# Designing a minibinder against a bacterial thioesterase family protein

An exposed strand edge poses a double chemical problem: its backbone groups need hydrogen-bond partners, while the neighbouring side chains need a complement in shape and charge. This site on a bacterial thioesterase family protein presented such an edge, flanked by helices and loops.

Target sequence: MTEALKAGITHEMERETDEEMSAQKVFPHVPNVYATRVMVGHMEEVCAELVLPHLGEGEQTVGIGMKFTHSAATPLGMKVRYSAKLVEVDGRKLTFEVEGFDEVDKIGESTHQRFIINAEKFNSSVAKKAAKAAS

Starting minibinder, 68 residues: ESVLLALALDFVEFLRRNPEFFFLSSNGYASVTPQDDGGVTIEIEWGDENDPEYMRLLRGDDDDDDDD

A model of the two together, with the target as the first chain:
């Protein structure tokens, strides 16, 4: 965490949607549209991009919670765009507000929490958990 | 079911198939609430901040850590 990480900073991103982002990639019986799982990933991504320049060496963030709406379906091929604002810094816990749009509608909004981690330590802890599950 | 509800239920199943989202804490959860306008609200907690195992994973603090 660095000196510029404070409430009020913002970031926007835009993504083209394609067939890899289809809900049908996981479940063939749903419509062929931009998946909610991808929306969540994009909402995480815009928040991670917002804070990345302000993190120290070896630091990353991971998502710990999100409450969001998915309010309109997006045909594949449309662009989606997301705007994020950091609204709270509480130690290593960060809270964001996000809005998402396609070319026609607002498609969702969220309140999202991320936690600043040391990447090496976190990856080691996850690897230990994976080894435990394999036993 | 509406398109958006189907997508939300698909997402919850995706979380179930990717256990690192749910197995970081035994108290992690996701819920789906349909809205009157055809949209949906989804809530995800990847872990409970009151779960010491989860917080140890996030901080990277385990028995092998060299704490000061």
């Amino acid at each position: 965490m660095t000196e510029a990480l404070k409430a009020g900073i913002t970031h926007e991103m835009e993504r083209e949607t394609d067939e890899e982002m289809s809900a049908q990639k996981v479940f063939p019986h749903v419509p062929n549209v931009y998946a909610t799982r991808v929306m969540v990933g994009h909402m995480e991504e815009v928040c991670a991009e917002l804070v990345l320049p302000h993190l120290g060496e070896g630091e990353q963030t991971v998502g710990i919670g999100m409450k969001f709406t998915h309010s309109a379906a997006t045909p594949l091929g449309m662009k989606v765009r997301y705007s994020a604002k950091l609204v709270e810094v509480d130690g290593r816990k960060l809270t964001f507000e996000v809005e998402g749009f396609d070319e026609v509608d607002k498609i969702g909004e969220s309140t999202h929490q991320r936690f600043i981690i040391n990447a090496e330590k976190f990856n080691s802890s996850v690897a230990k958990k994976a080894a435990k599950a394999a036993s | 079911e509406s398109v958006l509800l189907a997508l939300a239920l698909d997402f919850v199943e995706f979380l179930r198939r990717n256990p690192e989202f749910f197995f970081l804490s035994s108290n992690g959860y996701a819920s789906v609430t349909p809205q009157d306008d055809g949209g949906v609200t989804i809530e995800i907690e990847w872990g409970d901040e009151n779960d010491p195992e989860y917080m140890r994973l996030l901080r990277g603090d385990d028995d092998d850590d060299d704490d000061d």

All structures and binding outcomes here were computed from models, not measured. Each trial modified the baseline, meaning the best binder so far.

## Trial 1: Thr41 to Glu, Ile42 to Val, Glu45 to Arg, Leu57 to Phe

The modelled interface improved, and all four substitutions were kept. On the binder's second strand, Glu41 formed a salt bridge with target Lys67, Arg45 hydrogen-bonded to target Gln113, and Val42 preserved backbone pairing with target Phe68. In the second helix, Phe57 extended its reach to target Phe122 and Lys129. Either the polar pairs or the broader packing could have helped.

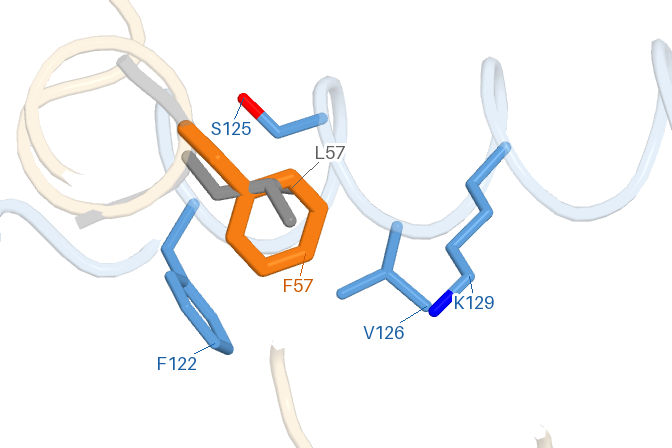
Leu57 to Phe beside target Phe122, Ser125, Val126 and Lys129, with the old side chain gray, the new orange and the target blue. The close-ups each come from a single predicted structure, whose polar contacts are dashed; only those that persist from model to model count as bonds in the text.

## Trial 2: Leu4 to Thr, Trp46 to Thr, Glu49 to Tyr, Asp62 to Tyr

This variant came out behind in the prediction. The binder's loop residue Trp46 had covered target Glu44 and Gly63 through Met66, whereas threonine reached only Ile64. Tyr49 forfeited a salt bridge to target Lys93, and Thr4 lost target Ala73. These losses apparently outweighed the contacts Tyr62 added.

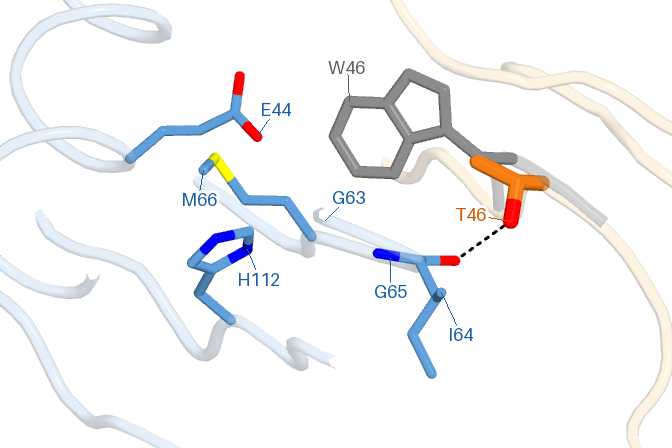
Trp46 to Thr beside target Glu44, Ile64 and Met66.

## Trial 3: Glu43 to Gln, Gly47 to Arg, Phe57 to Leu, Arg59 to Thr

The predicted effect was negative. Leu57 fell short of target Phe122, and Arg47 found no stable partner. Nearby, binder Arg45 and Trp46 lost their hydrogen bonds to the target, suggesting that replacing the flexible glycine disturbed the end of the strand.

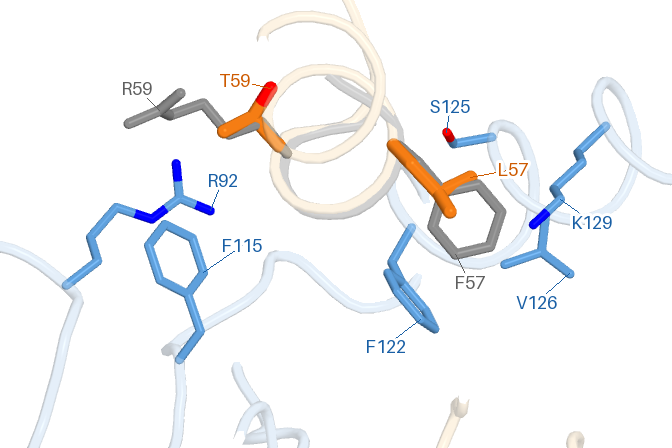
Phe57 to Leu and Arg59 to Thr near target Arg92, Phe115 and Phe122.

## Trial 4: Ala6 to Gln, Asp10 to Ala

Computed binding went up, and both first-helix substitutions joined the baseline. Gln6 reached target Pro31, where alanine had made no lasting contact. Ala10 stayed against target Phe27, plausibly suiting that aromatic ring better than a carboxylate had.

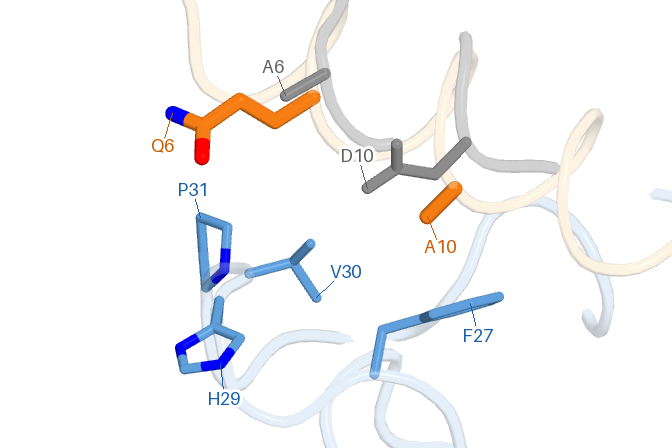
Asp10 to Ala and Ala6 to Gln near target Phe27 and Pro31.

## Trial 5: Phe14 to Asp, Arg17 to Ile, Phe57 to Thr, Gly60 to Tyr

The modelled interface deteriorated. Tyr60 gained hydrogen bonds to target Arg92 and Asn118, but Asp14 lost target Arg37, Ile17 only grazed target Phe27, and Thr57 gave up the former ring's packing. One new aromatic contact patch seemingly could not repay several losses.

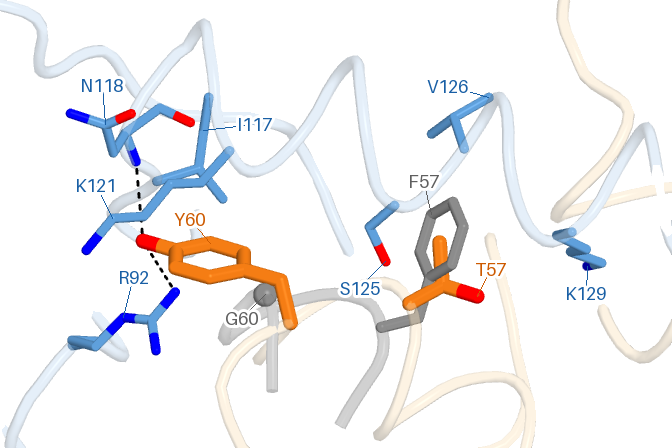
Gly60 to Tyr and Phe57 to Thr near target Arg92, Asn118 and Ser125.

## Trial 6: Glu13 to Lys, Phe14 to Trp, Leu24 to Met, Glu49 to Met

These substitutions were predicted to be tolerated, without gain, so the baseline stood. Lys13 and Trp14 retained their predecessors' partners, while Met24 lost target Phe122. Met49 traded the salt bridge for packing against target Ile64, Lys93 and Phe115, perhaps an even exchange.

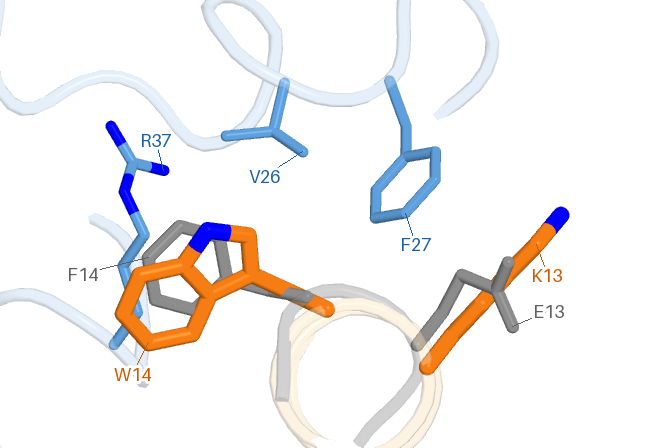
Phe14 to Trp and Glu13 to Lys beside target Val26, Phe27 and Arg37.

## Trial 7: Val3 to Phe, Val40 to Tyr

Computed binding went down. Binder position 40, on the second strand, lost its backbone hydrogen bond to target His70. Phe3 shifted from target Pro31 to Ala73, and binder Leu4 lost target His70 and Ala73. The larger rings may have crowded this corner.

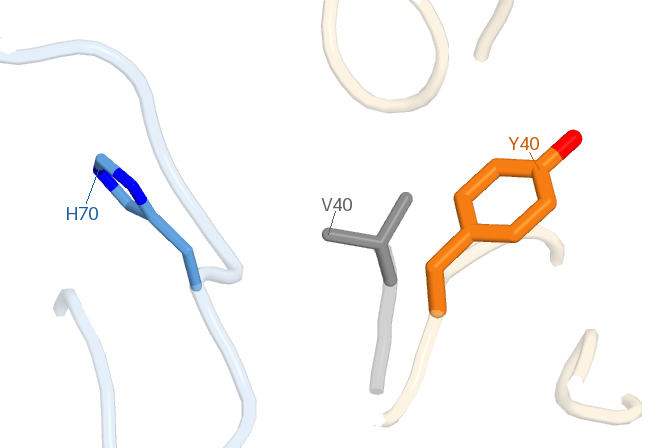
Binder Val40 to Tyr beside target His70.

## Trial 8: Ala8 to Ser, Phe11 to Gly, Glu43 to Leu, Tyr54 to Phe

The predicted effect was strongly negative. From the first helix, Phe11 had nestled among target Thr36, Arg37, Val40 and Phe68. Glycine scarcely reached that patch, probably leaving a cavity and weakening the helix. New contacts from the other three substitutions did not compensate.

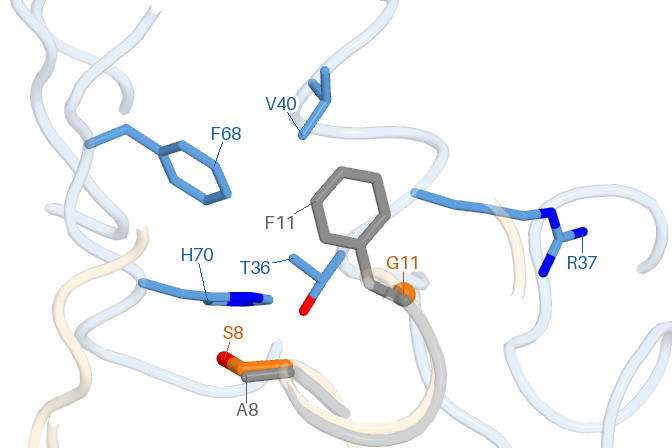
Phe11 to Gly and Ala8 to Ser near target Thr36, Arg37, Val40 and Phe68.

## Trial 9: Phe11 to Val, Phe57 to Val

The pair came out behind in the prediction. Val11 kept target Thr36 and Arg37 but missed target Val40 and Phe68, while Val57 lost target Val126. Valine is hydrophobic too, so the likely shortfall was reach.

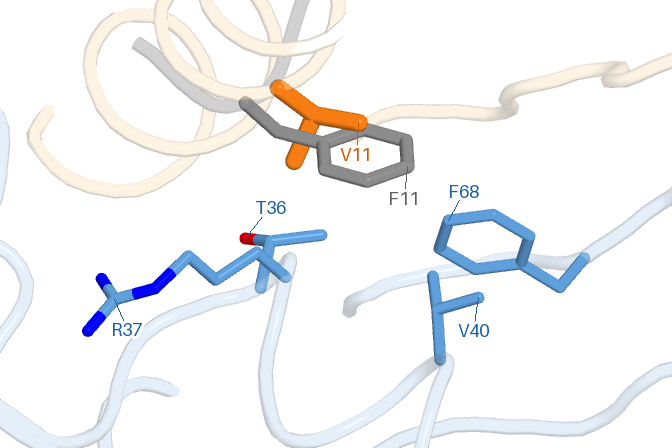
Phe11 to Val beside target Thr36, Arg37, Val40 and Phe68.

## Trial 10: Phe23 to Gln, Val40 to Lys

This combination was predicted to be damaging. In a binder loop, Gln23 abandoned the ring's contacts with target Phe122 and Val126. Lys40, like tyrosine earlier, lost the backbone bond to target His70. Valine's preference for strand geometry may have supported that pairing.

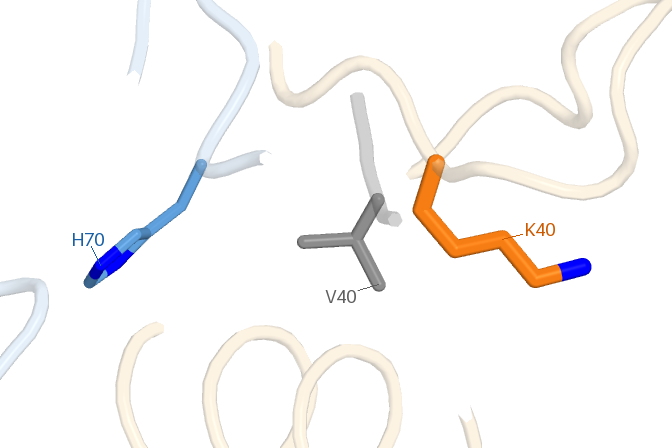
Binder Val40 to Lys beside target His70.

## Trial 11: Phe11 to Trp, Val40 to His, Ile44 to Phe, Gly47 to Pro

Computed binding went down sharply. The binder could not be placed reliably, so no new contacts explained the result. Three interface residues had grown and a loop had stiffened, any of which might have spoiled the fit.

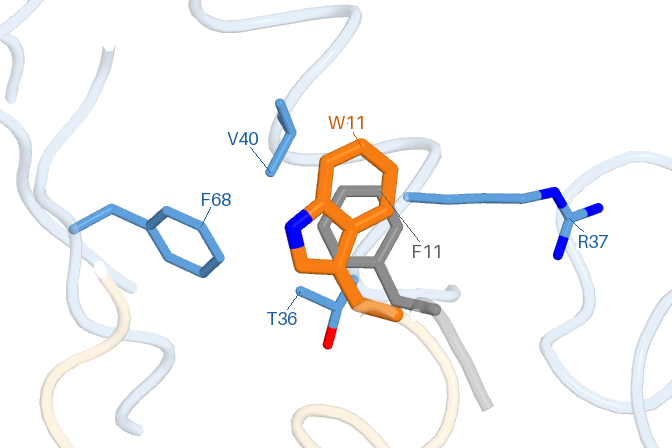
Phe11 to Trp with target Thr36, Arg37, Val40 and Phe68.

## Trial 12: Leu7 to Tyr, Glu13 to Phe, Phe57 to Trp, Arg59 to Asp

The modelled interface deteriorated severely. Tyr7 added a hydrogen bond to target Pro31, and Asp59 a salt bridge to target Arg92. However, binder Gln6, Phe13 and Arg17 loosened or lost their contacts, and Trp57 missed target Phe122. The first helix may have been displaced, although the contacts did not fully explain so large a drop.

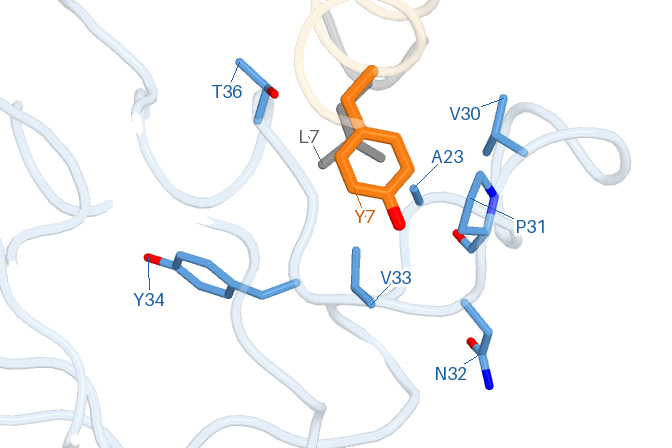
Leu7 to Tyr beside target Ala23, Val30, Pro31 and Val33.

## Trial 13: Leu4 to Tyr, Val42 to Asp, Arg45 to Ser, Trp46 to Ile

This design came out far behind in the prediction, with no trustworthy bound arrangement. Possible causes included putting a charge where Val42 had met target Phe68 and removing the broad ring of binder Trp46.

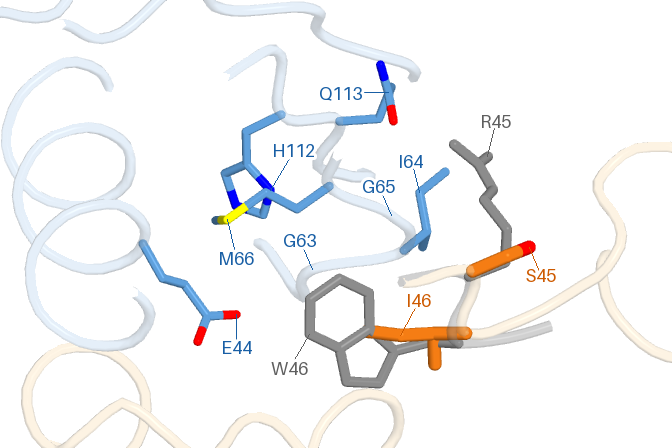
Trp46 to Ile and Arg45 to Ser with target Ile64, Gly65 and Gln113.

## Trial 14: Gln6 to Ser, Glu13 to Lys, Glu43 to Gln, Leu58 to Phe

The set was predicted to be highly damaging. In the second helix, Phe58 added target Val62, Ile117 and Phe122 to leucine's partners, yet binder Ile44, Arg45 and Trp46 each lost a contact. The bulkier ring may have gained its packing at the strand's expense.

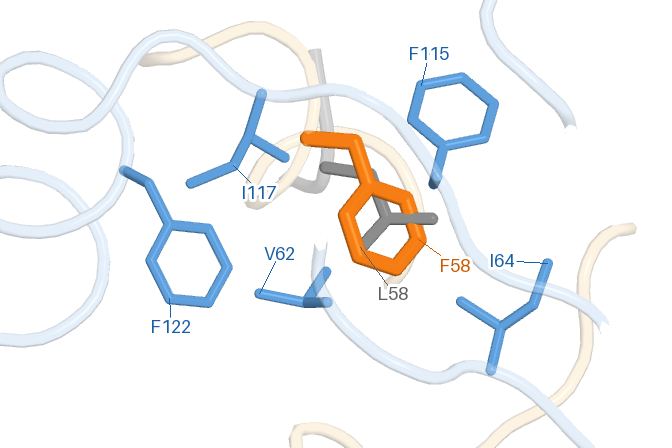
Leu58 to Phe among target Val62, Ile64, Phe115, Ile117 and Phe122.

## Trial 15: Gln6 to Phe, Arg17 to Met, Ile44 to Phe, Tyr54 to Met

Here the predicted effect was negative. Phe44 kept its backbone pairing and leaned against target Met66, while binder Trp46 lost target Met66 and His112, hinting that the two rings competed for space. The other substituted positions kept their partners.

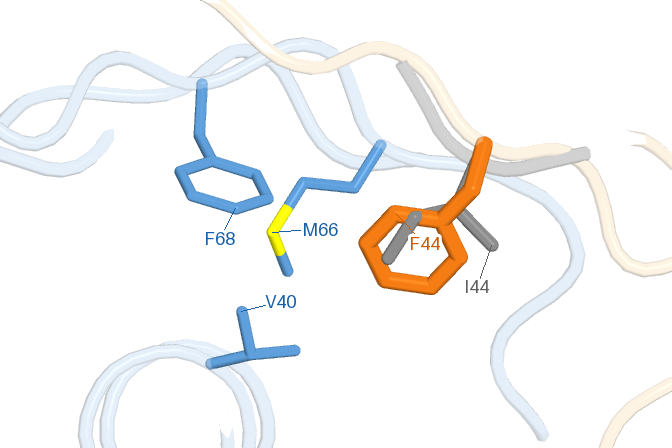
Binder Ile44 to Phe beside target Val40, Met66 and Phe68.

## Trial 16: Leu7 to Ile, Arg17 to Met, Glu41 to Ile, Phe57 to Gln

Computed binding was essentially unchanged, and the baseline stayed. Ile7 gained target Ala23 and His70, Ile41 surrendered the salt bridge to target Lys67, and Gln57 merely brushed the target helix. Either gains offset losses, or that bridge and the Phe57 ring mattered less than their contacts suggested.

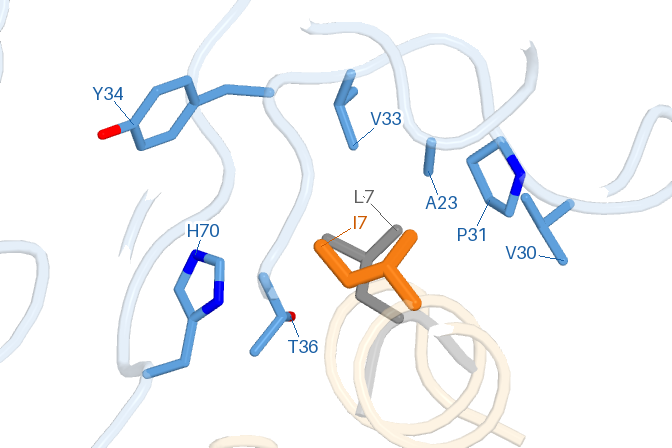
Leu7 to Ile near target Ala23, Val33 and His70.

## Trial 17: Phe14 to Tyr, Glu41 to Thr, Val42 to Ile, Arg45 to Glu

The modelled interface deteriorated. Tyr14 kept the same partners, but restoring the original strand residues removed the links to target Lys67 and Gln113. This supported the value of the earlier strand substitutions as a group.

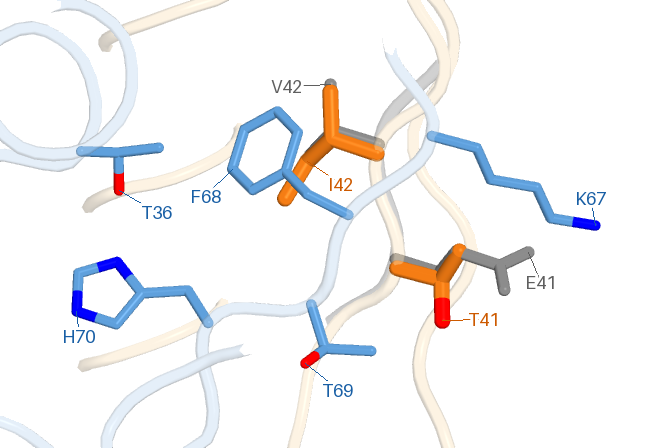
Val42 to Ile and Glu41 to Thr beside target Lys67, Phe68 and Thr69.

## Trial 18: Glu13 to Lys, Phe23 to Leu, Leu24 to Met, Asp63 to Ser

Together these were predicted to be advantageous, and all entered the baseline. Lys13 remained against target Phe27. In the loops, Leu23 retained only target Phe122, Met24 lost it, and Ser63 gave up a salt bridge to target Lys128. Elsewhere, binder Val40 settled against target His70, and binder Glu49 against target Ile64 and Lys93. These mixed changes offered no clear explanation.

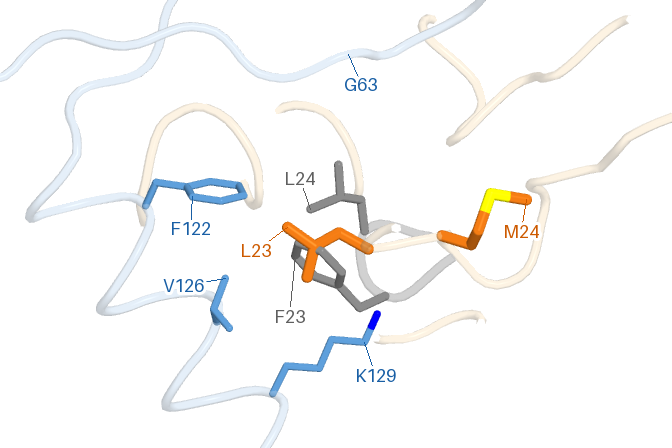
Phe23 to Leu and Leu24 to Met near target Phe122, Val126 and Lys129.

## Trial 19: Val42 to Gln, Trp46 to Tyr

Computed binding went down steeply. Both backbone bonds survived, and Tyr46 hydrogen-bonded to target Glu44, but it no longer covered target Gly65, Met66 or His112. Gln42 set a polar amide beside target Phe68. Poorer nonpolar packing at either position was a plausible cause.

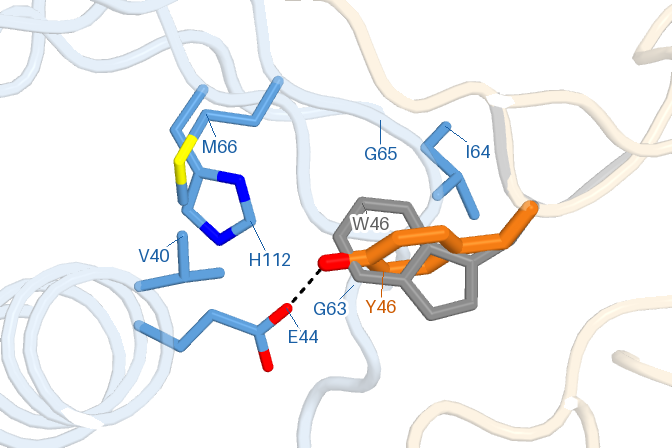
Trp46 to Tyr beside target Glu44, Gly65, Met66 and His112.

## The resulting design

The best design came from trial 18. It carried the substitutions of trials 1, 4 and 18 and came out far ahead of the start in the prediction, with a confidently modelled interface.

Final sequence: ESVLLQLALAFVKFLRRNPEFFLMSSNGYASVTPQDDGGVEVEIRWGDENDPEYMRFLRGDDSDDDDD

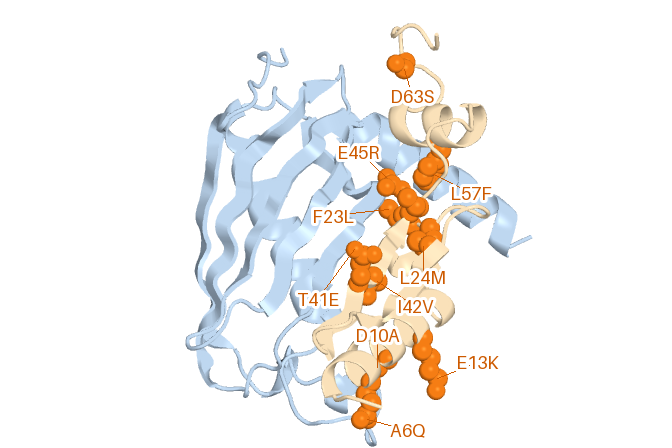
The final complex, with the target pale blue, the binder pale orange and side chains changed from the start as orange spheres.

## What this target wants

The predictions favored a binder strand and adjoining loop whose positions 40, 42, 44 and 46 paired with the backbone of target His70, Phe68, Met66 and Ile64. The preferred side chains were branched and nonpolar at the first three, with tryptophan at the fourth. Between them, binder Glu41 and Arg45 supplied polar partners for target Lys67 and Gln113.

Around that strand, the models favored binder Phe11 reaching target Val40 and Phe68, Gln6 with Ala10 beside target Pro31 and Phe27, and Leu58 against target Phe115. Binder Phe57 covered the target's last helix but appeared replaceable in one combination.

Since substitutions came in groups, individual preferences remained inferences. The predictions argued against shrinking binder Phe11 or Trp46, making position 42 polar, replacing Gly47, or enlarging positions 40, 44 and 58, even where a larger side chain made more contacts.